Designing a minibinder against a NIPSNAP domain protein

The target is a NIPSNAP domain-containing protein from Pseudomonadota. Its binding site spans strands, helices and loops, and mixes aromatic side chains, especially tyrosines, with charged ones.

Target sequence: MKNIKMALLTSILALSIATSTAAQESSYSYGTVWEAHGIHVLPGQFENYMDHLAGSWKQIYEYAKKEGHVVDYHVLATNNARKGEPDLMLVIEYKDYMKTAEYQAFQKKIDELLATNERKADKEYGERENMRETLSSMQFHELDLK

The starting design is a 70-residue minibinder that meets this site with two helices, two strands and the loop between those strands.

Starting sequence: SERERRRLIQEAYRQAADRYLALLAEARRRGDPELRRALRNYVSRIRINPGTTVYFHFNGDGATPVVVDE

A model of the two together, with the target as the first chain:
């Protein structure tokens, strides 16, 4: 009785392994990693927020593109936003996930590039919080159809 | 497998983003300036497998995805 049960468990495990290795070729492959952040811009703040995006925000992603971490980025204005929907979608396409050492090097270079410090960063963050609300943050991986 | 790894990372991002957005909403509702300051550089750390941890660095205008193979 116990040996039969152990044999069935082994068979189930072997079947699971076989199904994981008997992979049928998918009609897609994994591509790059995308993020989309939905932004509500507060009344009277659109030009200020766009100045932020054209300034330090753009500097970060231009550098990330130069380093091969970011493929591209987009700022999309929503043409038909309904109540509670974002005014802007901030879209970033990453080549892949960074490893820890890559990220630490990236962050160090960004801090140097922006010539920032704790007082400046704190002030600028407070200003951004008065310009917009972050409504959503979604991540995707692209599926490349074959 | 890469498919399973990516699925686990996506679930980790969903959890991290949901928590971050909930904290942003709480900070706004309560008018809590200390919580708002703490959310300036919010880092979510999630272990998805033995030897693999995912970090997401949220700043309100983006989230840098980092995967650590330990």
């Amino acid at each position: 009785m116990k040996n039969i049960k152990m044999a069935l468990l082994t068979s189930i495990l072997a079947l699971s392994i076989a199904t994981s290795t008997a992979a049928q070729e998918s009609s897609y492959s994994y591509g790059t990693v995308w993020e989309a952040h939905g932004i509500h811009v507060l009344p009277g703040q659109f030009e200020n927020y766009m100045d932020h995006l054209a300034g330090s925000w753009k500097q970060i992603y231009e550098y990330a593109k130069k380093e091969g971490h970011v493929v591209d980025y987009h700022v999309l204005a929503t043409n038909n936003a309904r109540k509670g929907e974002p005014d802007l979608m901030l879209v970033i396409e990453y080549k892949d996930y960074m490893k820890t050492a890559e990220y630490q090097a990236f962050q160090k270079k960004i801090d140097e590039l922006l010539a920032t410090n704790e007082r400046k960063a704190d002030k600028e963050y407070g200003e951004r919080e008065n310009m917009r609300e972050t409504l959503s943050s979604m991540q995707f991986h692209e599926l490349d159809l074959k | 497998s890469e498919r399973e790894r990516r699925r686990l990372i996506q679930e980790a991002y969903r959890q991290a983003a949901d928590r971050y957005l909930a904290l942003l909403a709480e900070a706004r509702r309560r008018g809590d300036p200390e919580l708002r300051r703490a959310l300036r550089n919010y880092v979510s750390r999630i272990r998805i497998n033995p030897g693999t941890t995912v970090y997401f660095h949220f700043n309100g205008d983006g989230a840098t995805p980092v995967v650590v193979d330990e």

All structures and effects on binding described here are computed rather than measured, and may be mistaken. Each round makes substitutions in the baseline, the best binder design so far, and they are carried forward only if the variant becomes the new baseline.

Q: In round 1, what comes of changing tyrosine 13 to phenylalanine?

A: Predicted binding is about the same, and the baseline stays. Either ring, projecting from the binder's first helix, rests against target Ser137, Met138 and Gln139, which suggests that the hydroxyl adds little.

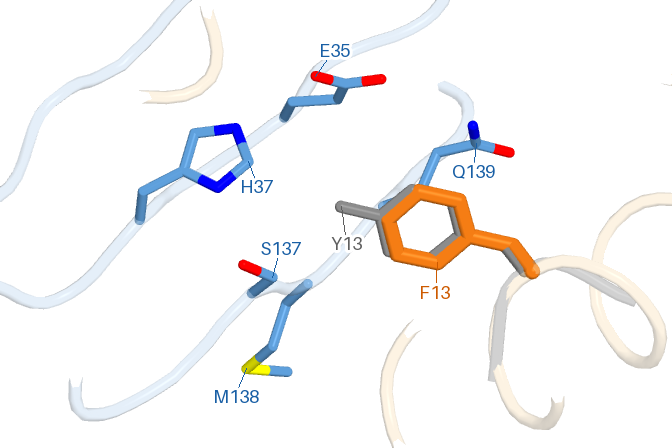
Tyrosine 13 to phenylalanine, with the old side chain gray, the new one orange, and target Glu35, His37, Ser137, Met138 and Gln139 blue. Dashes in these pictures mark polar contacts in a single prediction; the text follows the consensus of the predictions, so the two can differ.

Q: Round 2 changes arginine 36 to tryptophan. How does the design fare?

A: It is far less likely to bind, by the model, and is dropped. Arg36, in the binder's second helix, hydrogen bonds through its backbone to target Tyr125. The variant cannot be placed reliably, so poor room for the bulky, rigid ring is only a possible explanation.

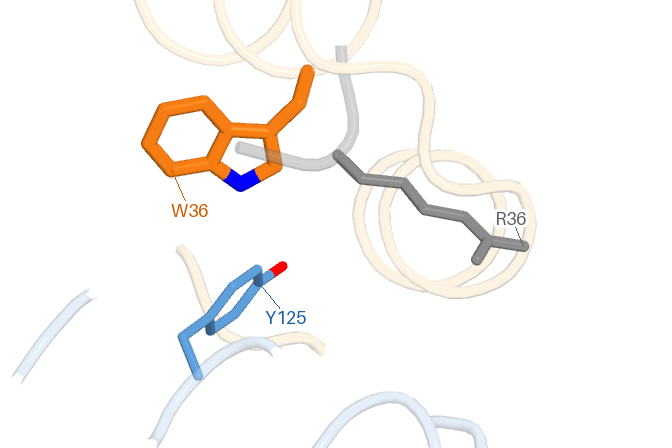
Arginine 36 to tryptophan, overlaid on the baseline pose beside target Tyr125.

Q: What happens when round 3 combines tyrosine 13 to phenylalanine, alanine 63 to valine and proline 65 to phenylalanine?

A: The modelled interface holds about level, so the baseline stays. Binder Phe13 keeps the tyrosine's contacts. In the binder's third strand, Val63 lies against target Glu35 and His37, while Phe65 reaches a hydrophobic patch including target Val70, Tyr94, Tyr103 and Phe106. The strand's backbone hydrogen bonds also rearrange, which may offset the added packing.

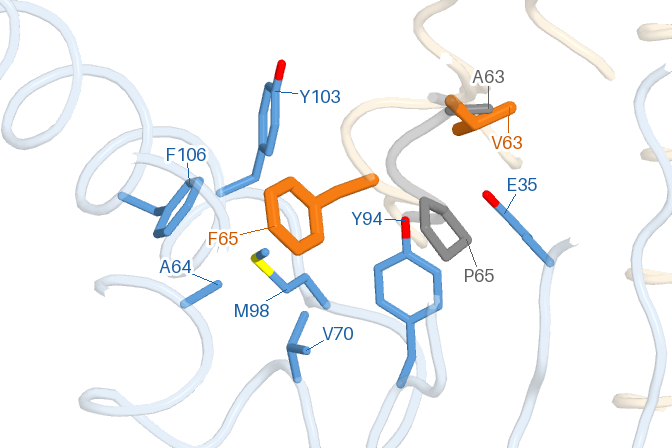
Proline 65 to phenylalanine and alanine 63 to valine, with target Glu35, Val70, Tyr94, Tyr103 and Phe106.

Q: Round 4 changes glycine 60 to threonine. What is the effect?

A: There is a large predicted loss, and the substitution is discarded. Gly60, in the binder's loop, makes a backbone hydrogen bond to target Thr134, whereas the variant has no dependable pose. The loop may need glycine's small size or the unusual backbone angles it allows.

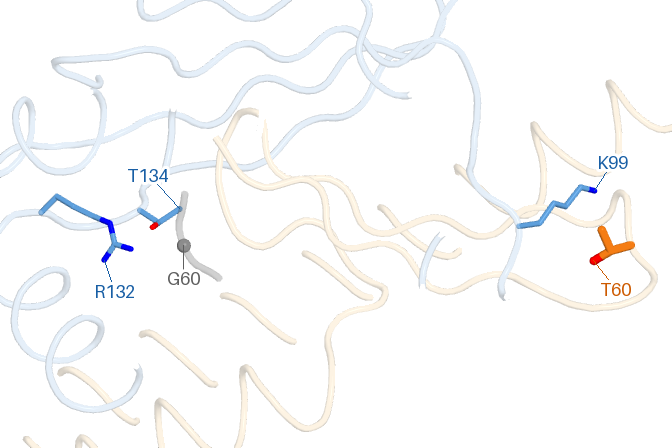
Glycine 60 to threonine, overlaid on the baseline pose near target Lys99, Arg132 and Thr134.

Q: How does histidine 57 to phenylalanine do in round 5?

A: The variant is predicted to bind more tightly and becomes the baseline. His57, in the binder's second strand, both touches and hydrogen bonds to target Tyr103. Phe57 keeps the packing without the bond, and binder Val66 gains contact with target Met98 and Lys99. Ring packing appears sufficient here.

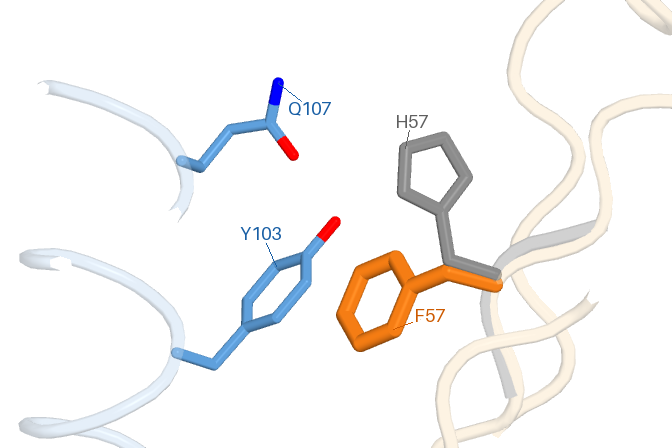
Histidine 57 to phenylalanine, with target Tyr103 and Gln107.

Q: Round 6 pairs glycine 62 to aspartate with alanine 63 to valine. What follows?

A: The pair is expected to hurt and is not kept. Binder position 62 only grazes the target with either residue. Binder Val63 loses the backbone hydrogen bond that alanine makes to target Tyr94, and neighbouring binder residues lose some packing. The larger side chains may unsettle the junction of loop and strand, though their effects cannot be separated.

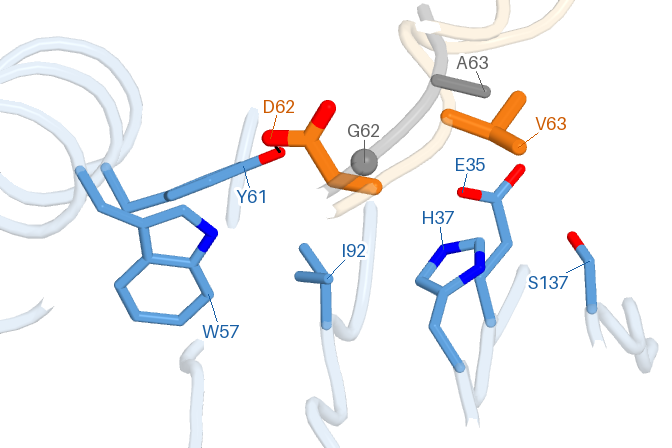
Glycine 62 to aspartate and alanine 63 to valine, near target Glu35, His37, Trp57 and Tyr61.

Q: What about round 7, with isoleucine 9 to phenylalanine, arginine 28 to glutamate and aspartate 61 to phenylalanine?

A: By the model, binding is far less likely, and the baseline stands. No trustworthy pose emerges. In the baseline, binder Ile9 touches target Tyr97, and binder Arg28 forms salt bridges with target Glu129 and Glu133. Binder Asp61 pairs with target Arg128 and Arg132 and hydrogen bonds to target Tyr49 and His52. Reversing one matched charge and removing another plausibly contributes.

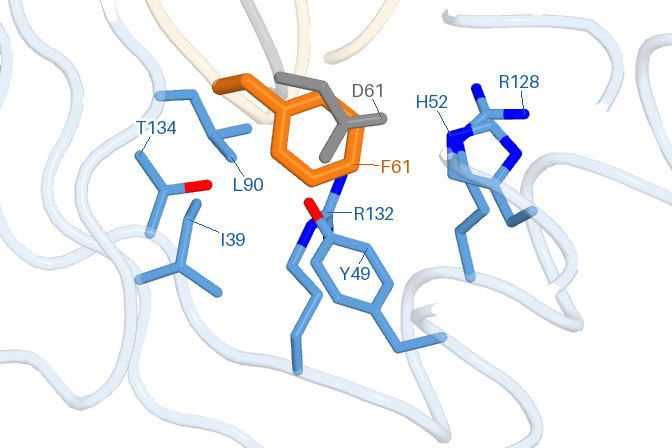
Aspartate 61 to phenylalanine, overlaid on the baseline pose among target Tyr49, His52, Arg128 and Arg132.

Q: In round 8, what does asparagine 59 to aspartate do?

A: The design is predicted to bind more weakly, so asparagine stays. Binder Asn59 only brushes target Tyr125, Arg128 and Arg132. Aspartate might seem suited to those arginines, but it makes a backbone hydrogen bond to Arg132 and no salt bridge. Contacts elsewhere are both gained and lost, leaving no clear explanation.

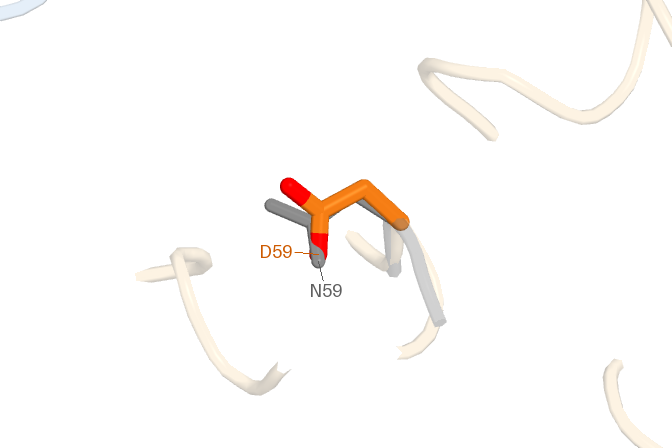
Asparagine 59 to aspartate in the binder's loop, with no target residue close enough to draw.

Q: Round 9 changes asparagine 59 to tyrosine and glycine 60 to aspartate. What is the result?

A: The predicted loss is large, and neither is kept. The variant has no reliable placement, so the fate of the backbone bond from binder position 60 to target Thr134 is unknown. The result fits a need for glycine, as in round 4, although the tyrosine could also contribute.

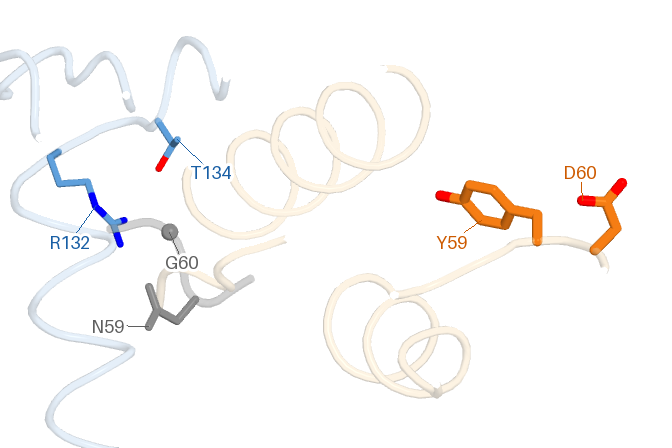
Asparagine 59 to tyrosine and glycine 60 to aspartate, overlaid on the baseline pose near target Arg132 and Thr134.

Q: How do phenylalanine 56 to threonine and proline 65 to alanine fare in round 10?

A: The modelled interface improves, and both enter the baseline. Binder Phe56 has only a glancing contact with target Gln139, and Thr56 has no consistent contact. Binder Ala65 keeps proline's packing against target Tyr97 and its backbone bond with target Met98, but loses contact with target Tyr94. These contacts do not explain the gain. Perhaps the strands form more readily, since threonine suits strands and proline generally does not.

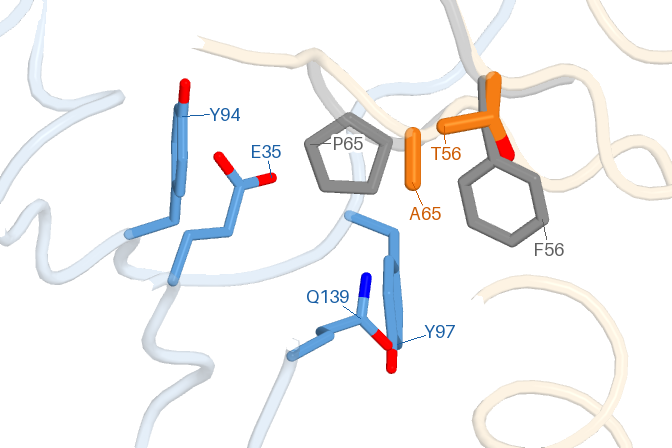
Proline 65 to alanine and phenylalanine 56 to threonine, with target Glu35, Tyr94, Tyr97 and Gln139.

Q: Round 11 brings arginine 36 to leucine, glycine 60 to glutamate and valine 67 to tyrosine. What happens?

A: The modelled interface deteriorates sharply, and the set is dropped. Binder Leu36 touches target Glu129 in place of the backbone bond to target Tyr125, while binder Tyr67 preserves valine's contacts. Binder Glu60 gives up the bond to target Thr134 and forms a salt bridge with target Arg128, which binder Asp61 loses. The new acid may compete with its neighbour.

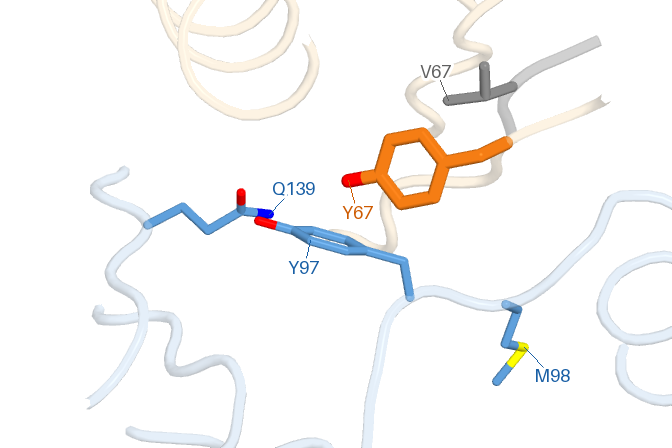
Valine 67 to tyrosine, with target Tyr97, Met98 and Gln139.

Q: What does round 12 show for tyrosine 13 to phenylalanine with proline 33 to glutamate?

A: The variant is predicted to bind far more weakly and is set aside. Its pose is too uncertain to read. Binder Pro33 has no consistent target contact, but Phe13 alone is neutral in round 1, so suspicion falls on position 33. That proline may help shape the binder's second helix.

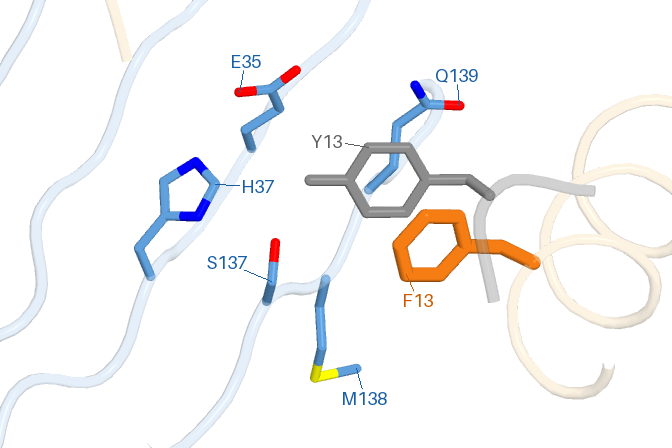
Tyrosine 13 to phenylalanine, overlaid on the baseline pose near target Ser137, Met138 and Gln139.

Q: Round 13 combines alanine 17 to arginine, phenylalanine 57 to leucine and glycine 60 to serine. How does it go?

A: Together they are expected to hurt badly, and the baseline stays. Binder Arg17 gains a hydrogen bond to target Ser137, and binder Leu57 still meets target Tyr103. Binder Ser60 leaves target Thr134 for Tyr125, Arg128 and Arg132, while binder Leu21 loses its packing against target Thr134 and Ser136. The new contacts apparently do not replace the old, though no single substitution can be blamed.

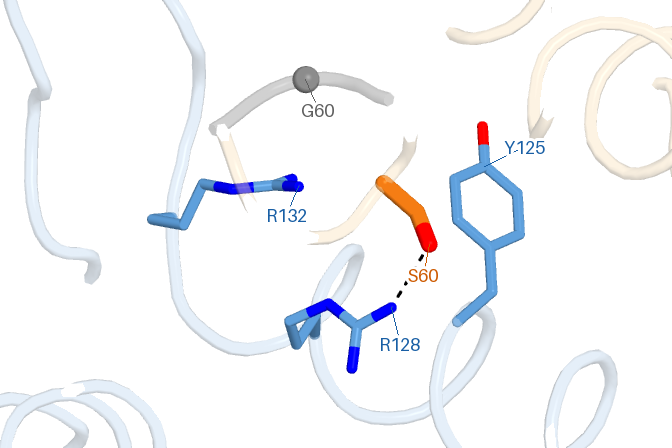
Glycine 60 to serine, with the baseline binder overlaid on the new pose near target Tyr125, Arg128 and Arg132.

Q: In round 14, what is the effect of tyrosine 13 to asparagine?

A: It brings a large predicted loss and is not kept. The binder's tyrosine covers target Ser137, Met138 and Gln139, whereas asparagine reaches only Gln139, and the binder shifts position. A new hydrogen bond to that glutamine seems a poor exchange for a broad aromatic surface.

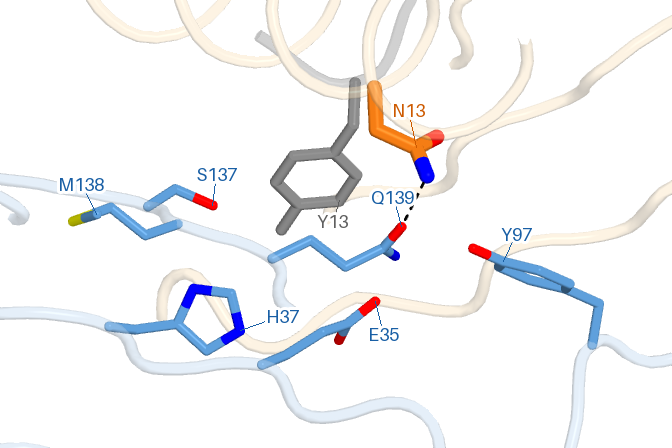
Tyrosine 13 to asparagine, with target Tyr97, Ser137, Met138 and Gln139.

Q: Round 15 pairs tyrosine 13 to phenylalanine with leucine 24 to glutamate. What comes of it?

A: The model makes this variant far less likely to bind, so the baseline stands. No convincing pose is found. Binder Leu24 lightly touches target Tyr125, Glu129 and Thr134. Since Phe13 is tolerated alone, the glutamate is the likelier cause, perhaps repelling target Glu129 or disturbing the binder's own packing.

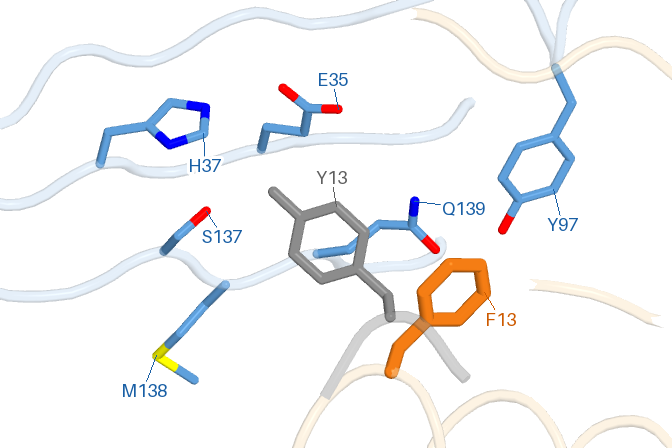
Tyrosine 13 to phenylalanine, overlaid on the baseline pose beside target Tyr97, Ser137, Met138 and Gln139.

Q: What follows in round 16 from tyrosine 13 to phenylalanine, phenylalanine 57 to histidine and asparagine 59 to aspartate?

A: The result is a predicted gain, and all three enter the baseline. Binder Phe13 adds target Glu35 to its packing, binder His57 restores the hydrogen bond to target Tyr103, and binder Asp59, like asparagine, only skims the target. Binder Asp61 also regains packing against target Trp57. Taken singly in earlier baselines, none of these residues is preferred, so their value seems to depend on context.

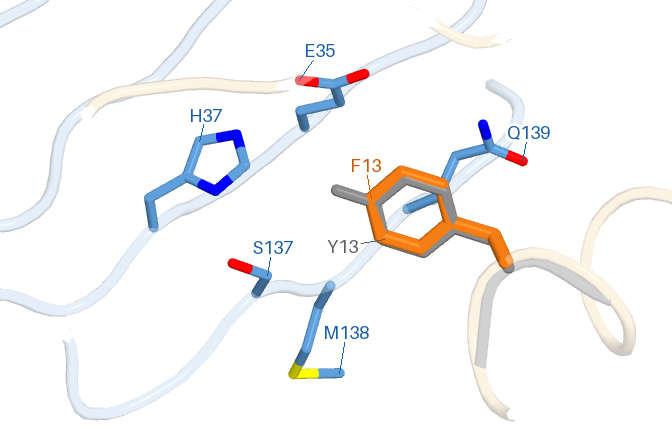
Tyrosine 13 to phenylalanine, with target Glu35, His37, Ser137, Met138 and Gln139.

The round 16 design is the best overall and is predicted to bind far more tightly than the start, with a confidently modelled interface. It carries tyrosine 13 to phenylalanine, phenylalanine 56 to threonine, asparagine 59 to aspartate and proline 65 to alanine, while position 57 is back to histidine.

Final sequence: SERERRRLIQEAFRQAADRYLALLAEARRRGDPELRRALRNYVSRIRINPGTTVYTHFDGDGATAVVVDE

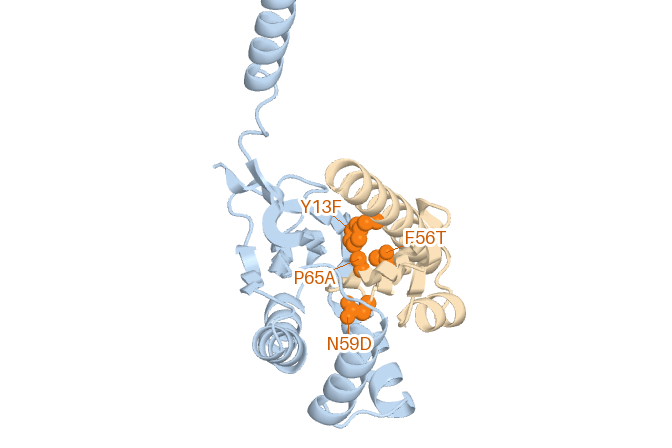
The final complex, with the target pale blue, the binder pale orange and side chains that differ from the start as orange spheres.

Against this target, the predictions favor a binder loop with glycine at 60, bonded to target Thr134, and aspartate at 61, engaging target Tyr49, His52, Arg128 and Arg132. They favor an aromatic ring at binder position 13, over target Ser137 to Gln139, and histidine or phenylalanine at 57 against target Tyr103. The binder's third strand supplies backbone hydrogen bonds, from Ala63 to target Glu35 and Tyr94, and from Ala65 and Val67 to target Met98. Alanine at 65 is favored together with threonine at 56, while added bulk along the third strand shows no predicted benefit.

The best model also pairs binder Arg28, Arg37 and Arg40 with target Glu133, Asp122 and Glu118 respectively, though none is tested alone. The predictions argue against replacing Gly60, or putting asparagine at 13 or tryptophan at 36. Less directly, from combined substitutions, they discourage removing binder Asp61, enlarging positions 62 and 63 together, and placing glutamate at binder positions 24, 28 or 33.